# Side-chain changes in an antibody Fv against FK506-binding protein 1

The starting design was an antibody Fv that sat with its third heavy-chain loop, CDR-H3, in an aromatic pocket of FK506-binding protein 1, while neighboring loops covered the rim. All structures and outcomes here were model predictions, and experiments might show something different.

Target: MSEELPQIEIVQEGDNTTFAKPGDTVTIHYDGKLTNGKEFDSSRKRGKPFTCTVGVGQVIKGWDISLTNNYGKGGANLPKISKGTKAILTIPPNLAYGPRGIPPIIGPNETLVFEVELLGVNGQ

Starting design: VH: QVQLVQSGAEVKKPGASVKVSCKAFGYTFYGSYFHWVRQAPGQGLEWVGWIFPESGETNYAQKFQGRVTMTRDTSISTAYMELSRLRSDDTAVYYCARTSFLMPRFLIWGQGTMVTVSS VL: DIQMTQSPSSVSASVGDRVTIACRASESISDYLNWYQQRPGKAPQLLIYAADDLASGVPSRFSGSGSGTDFTLTINSLQPEDFATYYCQQDYSASLTFGGGTKLEIK

Binder residues are marked HC (heavy chain) or LC (light chain) and numbered sequentially along each chain; unmarked residues belong to the target. HC Phe101 and HC Leu102 occupied the pocket, CDR-H1 and CDR-H2 lay against the target loop from Ile102 to Ile105, and LC Asp53 formed a salt bridge with Lys61.

## HC Glu57 to Thr and HC Phe101 to Gly

This mutant was predicted to be strongly deleterious. HC Glu57 had rested on Pro104, while HC Phe101 had packed among Phe40, Asp41, Ile102, Ile105 and Ile106. No reliable pose emerged. Glycine would leave that largely hydrophobic space empty, although the two changes were not separated.

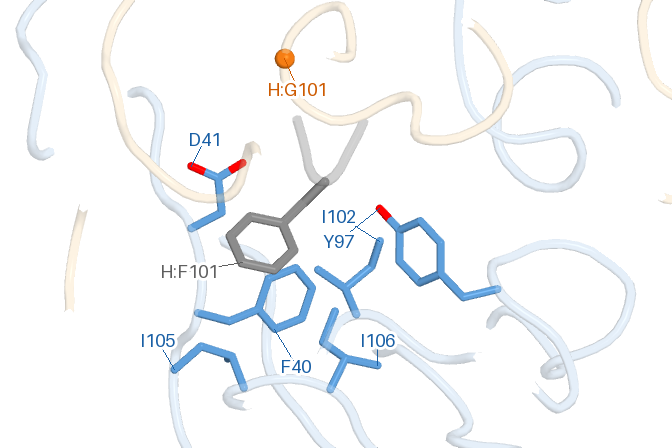
HC Phe101 to Gly, laid onto the earlier pose near target Phe40, Tyr97 and Ile105, with the old side chain gray, the new residue orange and the target blue. The close-ups each come from a single predicted structure, whose polar contacts are dashed; the discussion ignores those that don't recur across predictions.

## HC Leu102 to Ile and HC Pro104 to Asn

The modelled interface deteriorated sharply with these CDR-H3 changes. HC Leu102 had contacted Tyr30, Phe50, Ile60, Trp63 and Phe114, and HC Pro104 had lain against Ile60 and Tyr97. The mutant could not be placed confidently, perhaps because of altered branching in the pocket or the loss of proline's rigidity.

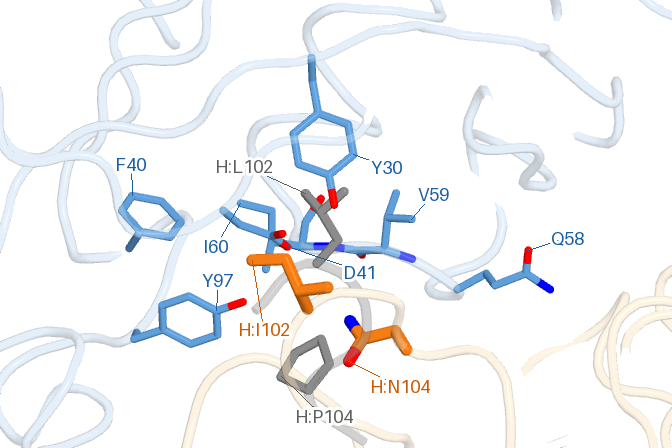
HC Leu102 to Ile and HC Pro104 to Asn, with target Tyr30, Ile60 and Tyr97.

## HC Phe29 to Ser and HC Tyr33 to Phe

This CDR-H1 pair was computed to be favorable and became the baseline. HC Phe29 had made no steady contact, whereas HC Ser29 touched Phe50 and hydrogen-bonded to the Thr51 backbone. Lacking the hydroxyl, HC Phe33 gave up the hydrogen bond and packing with Pro103 and lay against Ile102 and Ile105, suitable partners for a nonpolar ring. Elsewhere, LC Tyr92 gained a backbone hydrogen bond with Arg100, and LC Ala94 reached Pro103.

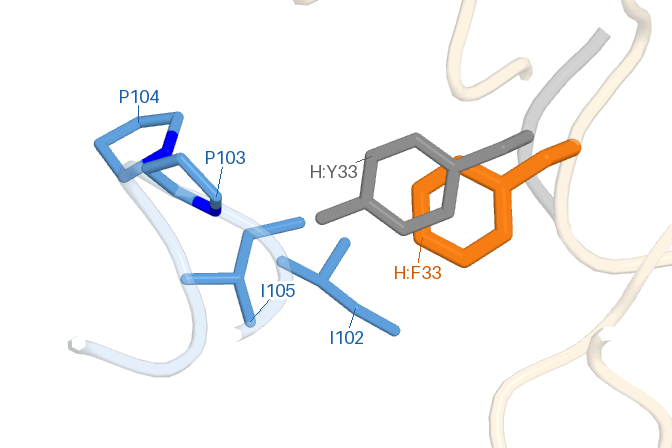
HC Tyr33 to Phe, with target Ile102, Pro103 and Ile105.

## HC Phe101 to Gly, HC Leu102 to Val and LC Tyr92 to Ile

In silico, this mutant fell far below the baseline. It trimmed both pocket residues and removed the LC ring that had covered Pro99. No dependable pose remained, plausibly because too much hydrophobic packing was lost.

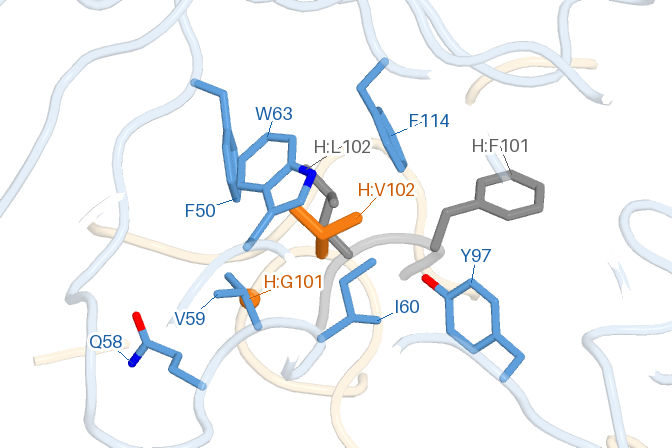
HC Phe101 to Gly and HC Leu102 to Val, with target Phe50, Trp63 and Tyr97.

## HC Gly31 to Asn and LC Tyr32 to Trp

The mutant was predicted to bind more tightly, and both changes were kept. In CDR-H1, HC Asn31 hydrogen-bonded to Asp41, where glycine had had no steady partner. In CDR-L1, the larger ring of LC Trp32 retained Gly98 and Pro99 and extended to Asn94 and Tyr97. Either addition could have outweighed the contacts that HC Met103 lost with Cys52 and Val59.

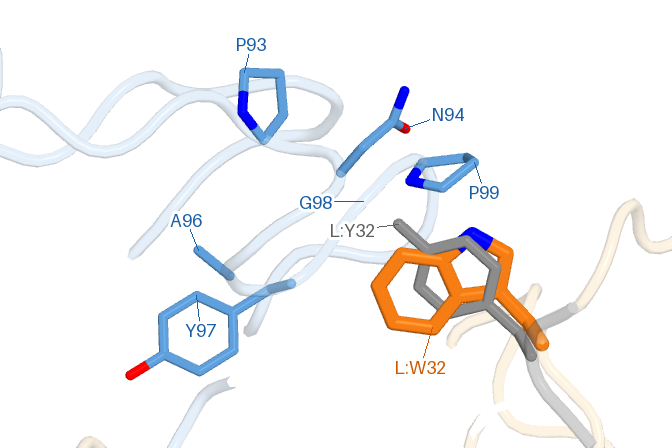
LC Tyr32 to Trp, with target Asn94, Tyr97, Gly98 and Pro99.

## HC Ser100 to Thr and HC Leu102 to Ile

The modelled interface improved, making this mutant the baseline. HC position 100 had no steady target contact before or after. HC Ile102 kept the aromatic contacts and the backbone hydrogen bond with Ile60, but its packing shifted from Ile60 to Val59. Isoleucine could therefore fit the pocket, which suggested that HC Asn104 had been the liability in the earlier pairing.

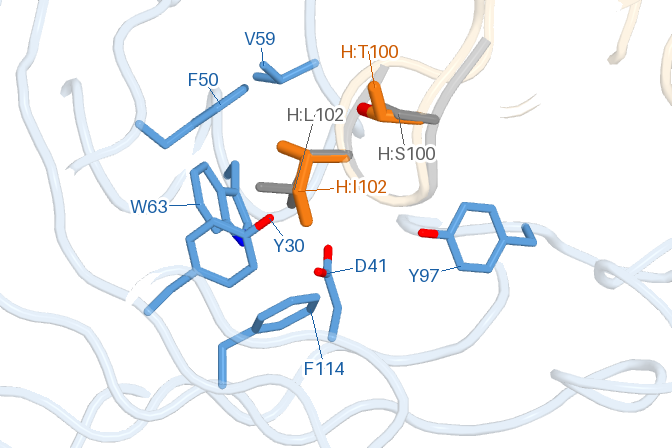
HC Ser100 to Thr and HC Leu102 to Ile, with target Phe50, Val59 and Trp63.

## HC Phe101 to Val, LC Asp91 to Gly and LC Leu96 to Asp

These changes were computed to be highly unfavorable. HC Val101 contacted Phe40 and Tyr97 but no longer reached Ile102, Ile105 or Ile106. In CDR-L3, LC Gly91 largely let go of Arg100. LC Asp96 formed a salt bridge with that arginine, apparently too little compensation for the lost packing.

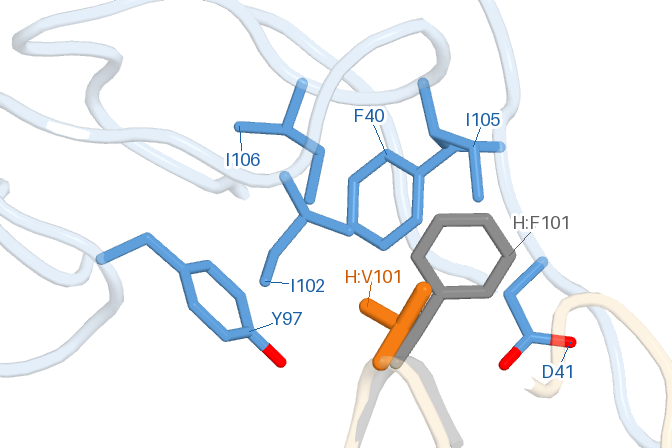
HC Phe101 to Val, with target Phe40, Ile102, Ile105 and Ile106.

## HC Ile102 to Thr, HC Pro104 to Asp and LC Asp53 to Tyr

Much weaker binding was predicted for this mutant, and its pose was uncertain. The changes put a hydroxyl at the position facing the aromatic pocket and a charge where proline had met Val59 and Ile60, both probably costly to bury. They also removed the acidic partner of Lys61.

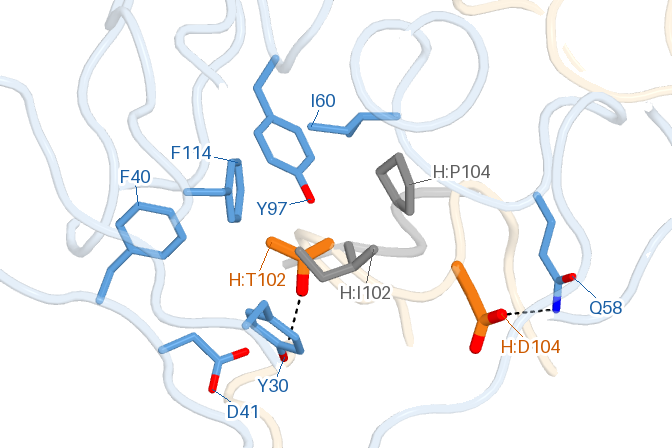
HC Ile102 to Thr and HC Pro104 to Asp, with target Tyr30, Ile60 and Phe114.

## HC Tyr30 to Phe, HC Ile102 to Leu and HC Arg105 to Asn

This combination underperformed in silico. HC Phe30 still leaned on Arg46, and HC Leu102 exchanged Val59 for Ile60. HC Arg105 had hydrogen-bonded to the backbones of Gly57 and Val59, whereas the shorter asparagine reached only Gly57. A looser hold on Val59 may have contributed.

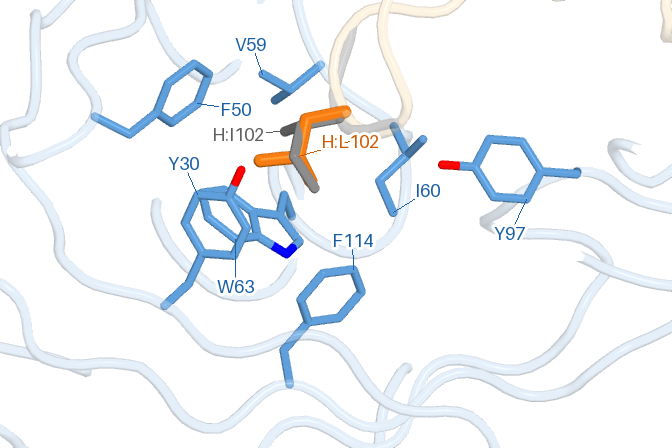
HC Ile102 to Leu, with target Val59, Ile60 and Trp63.

## HC Glu57 to Ser, LC Asp53 to Glu and LC Asp91 to Trp

A large deterioration of the modelled interface followed. HC Ser57 only grazed Pro104, and LC Glu53 lost the Lys61 salt bridge despite keeping its charge, suggesting that side-chain length mattered there. LC Trp91 preserved the packing and backbone hydrogen bond with Arg100, so its contacts revealed no penalty.

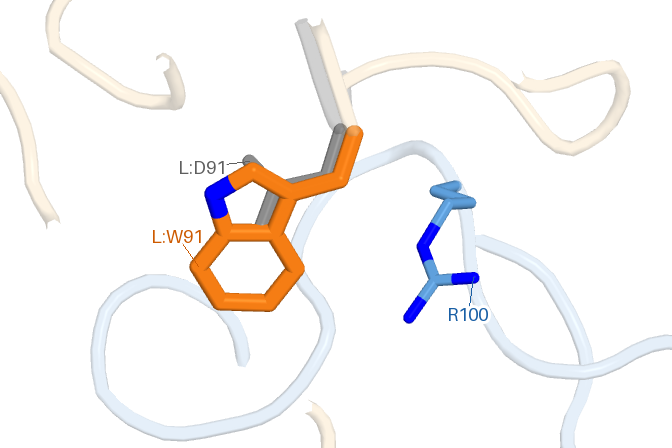
LC Asp91 to Trp, with target Arg100.

## HC Asn59 to Pro and LC Tyr49 to Arg

The pair was predicted to be deleterious. HC Pro59 lost a marginal contact with Pro103. In the framework, LC Tyr49 had covered Val56 and Gly57; the arginine left Val56, formed a salt bridge with Asp64 and hydrogen-bonded to the Val59 backbone. Meanwhile, HC Arg105 lost its bonds to Gly57 and Val59, so the two arginines may have competed for one stretch of backbone.

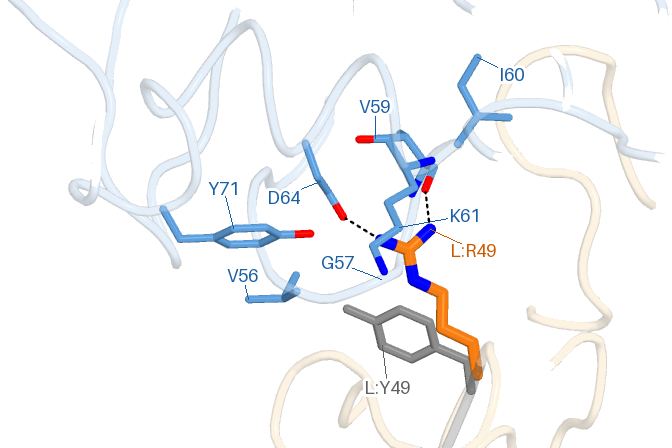
LC Tyr49 to Arg, with target Gly57, Val59, Lys61 and Asp64.

## HC Leu107 to Gly and LC Ala94 to Val

The predicted effect was about neutral, and the baseline stayed unchanged. HC Gly107 gave up leucine's contact with Gln58, while LC Val94 kept Pro103 and added Arg100. The loss and gain may have cancelled, or both may have been minor.

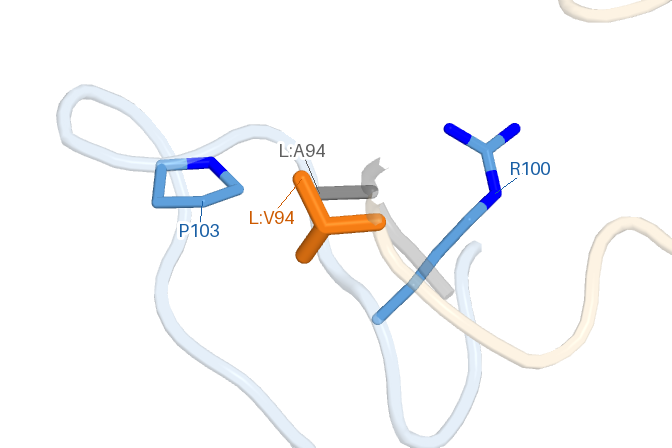
LC Ala94 to Val, with target Arg100 and Pro103.

## HC Tyr30 to Thr and HC Met103 to Asn

This mutant was predicted to bind more weakly. HC Thr30 replaced packing against Arg46 with hydrogen bonds to target Tyr30 and Arg46, and touched Phe50. HC Asn103 traded methionine's packing against Phe50 and Gln58 for a hydrogen bond to the Gln58 backbone. HC Ser29 also gained partners, so the contacts did not readily explain the decline.

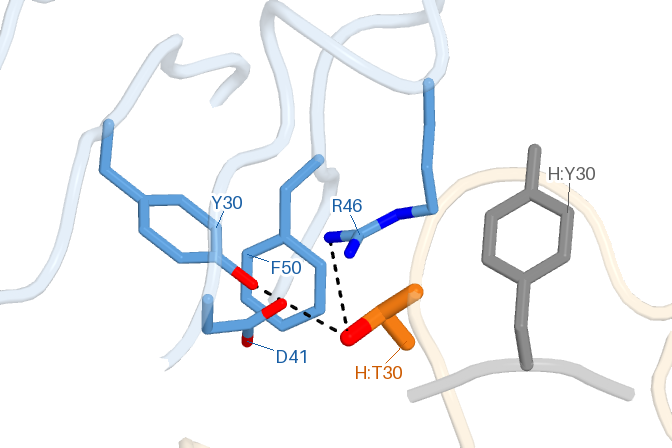
HC Tyr30 to Thr, with the old binder laid onto the new pose near target Tyr30, Arg46 and Phe50.

## HC Ile102 to Pro and LC Tyr92 to Trp

The computed outcome was very unfavorable, with no trustworthy pose. Proline lacks the amide hydrogen and restricts the backbone, so it may have disturbed both the fit in the pocket and the pairing with Ile60. A cost from enlarging LC Tyr92 beside Pro99 could not be excluded.

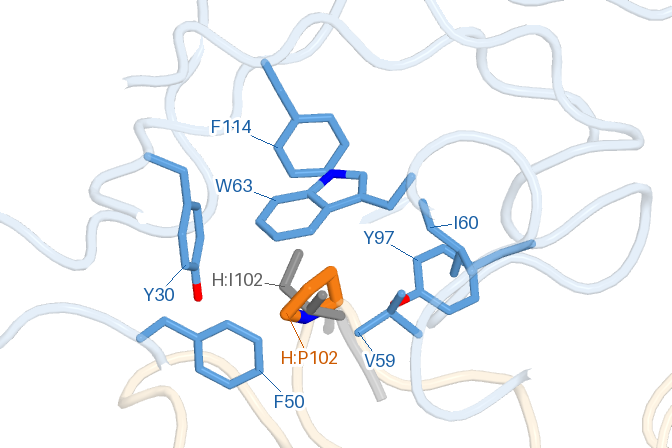
HC Ile102 to Pro, with target Phe50, Ile60 and Trp63.

## HC Ile102 to Leu and LC Ala94 to Leu

The mutant underperformed by a wide margin in silico. HC Leu102 again shifted from Val59 to Ile60, while LC Leu94 left Pro103 and merely brushed Arg100. Packing was also lost between HC Phe33 and Ile105, LC Trp32 and Pro99, and LC Asp91 and Arg100. The bulkier LC residue may have pushed this target loop away.

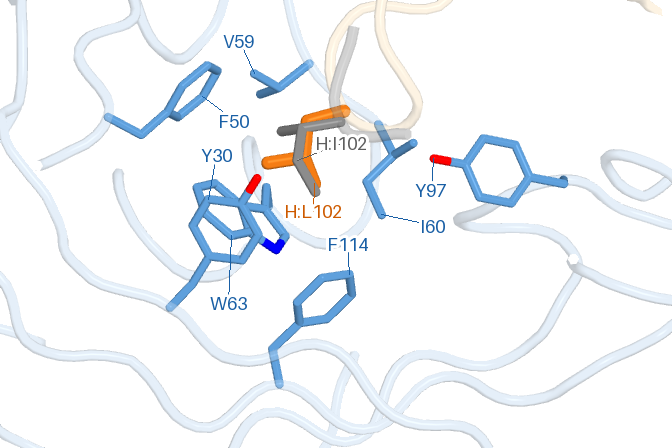
HC Ile102 to Leu, with target Tyr30, Val59, Ile60 and Phe114.

## HC Tyr30 to Thr, HC Met103 to Ser and LC Ala55 to Tyr

Together these changes were predicted to be beneficial and were carried forward. HC Thr30 and HC Ser103 exchanged packing for hydrogen bonds to Arg46 and the Gln58 backbone, respectively. In CDR-L2, LC Ala55 had scarcely reached Val56, whereas tyrosine lay across Gly57 and Gln58. Because HC Thr30 had also appeared in an unfavorable mutant, the difference presumably came from serine, the new tyrosine or both.

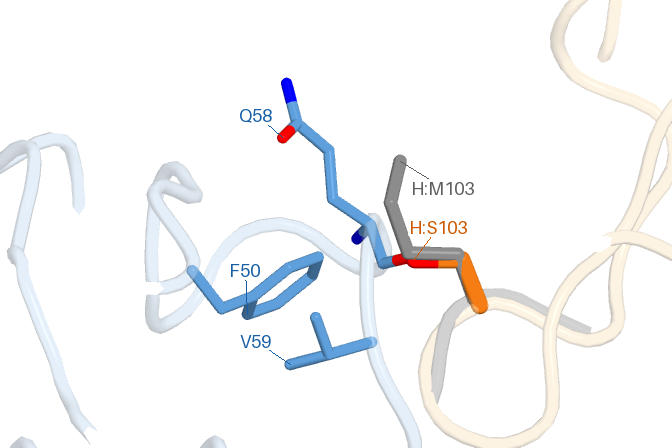
HC Met103 to Ser, with target Phe50, Gln58 and Val59.

## The final design and what the predictions favored

The last mutant was the best overall, far outperforming the start in silico with a confidently modelled interface. It carried HC Ser29, HC Thr30, HC Asn31, HC Phe33, HC Thr100, HC Ile102, HC Ser103, LC Trp32 and LC Tyr55.

Final design: VH: QVQLVQSGAEVKKPGASVKVSCKAFGYTSTNSFFHWVRQAPGQGLEWVGWIFPESGETNYAQKFQGRVTMTRDTSISTAYMELSRLRSDDTAVYYCARTTFISPRFLIWGQGTMVTVSS VL: DIQMTQSPSSVSASVGDRVTIACRASESISDWLNWYQQRPGKAPQLLIYAADDLYSGVPSRFSGSGSGTDFTLTINSLQPEDFATYYCQQDYSASLTFGGGTKLEIK

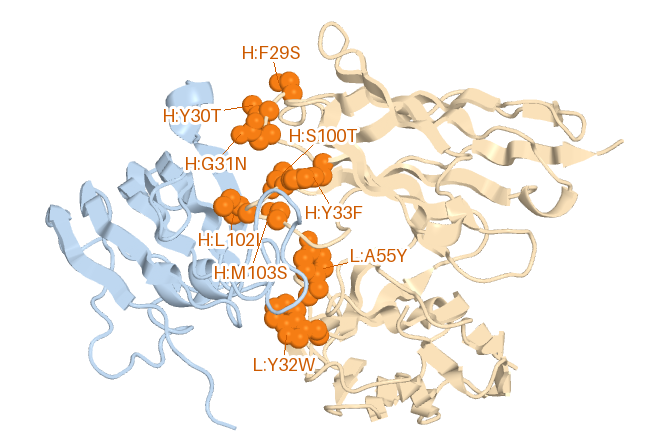
The final complex, with the target pale blue, the binder pale orange and side chains that differ from the start as orange spheres.

Since changes always came in groups, preferences at single positions remained inferences. The predictions favored a hydrophobic CDR-H3 tip: an aromatic ring at HC 101, isoleucine at HC 102 and proline at HC 104, followed by the long HC Arg105 to reach the target backbone. Around the rim, they favored aromatic side chains at HC 33, LC 32, LC 49, LC 55 and LC 92, small polar ones at HC 29 to 31 and HC 103, and aspartate at LC 53 facing Lys61.

The predictions disfavored mutants that shrank HC Phe101, put threonine or proline at HC 102, made HC 104 polar or enlarged LC 94 to leucine. New salt bridges did not rescue designs that lost pocket packing or established hydrogen bonds to the target backbone.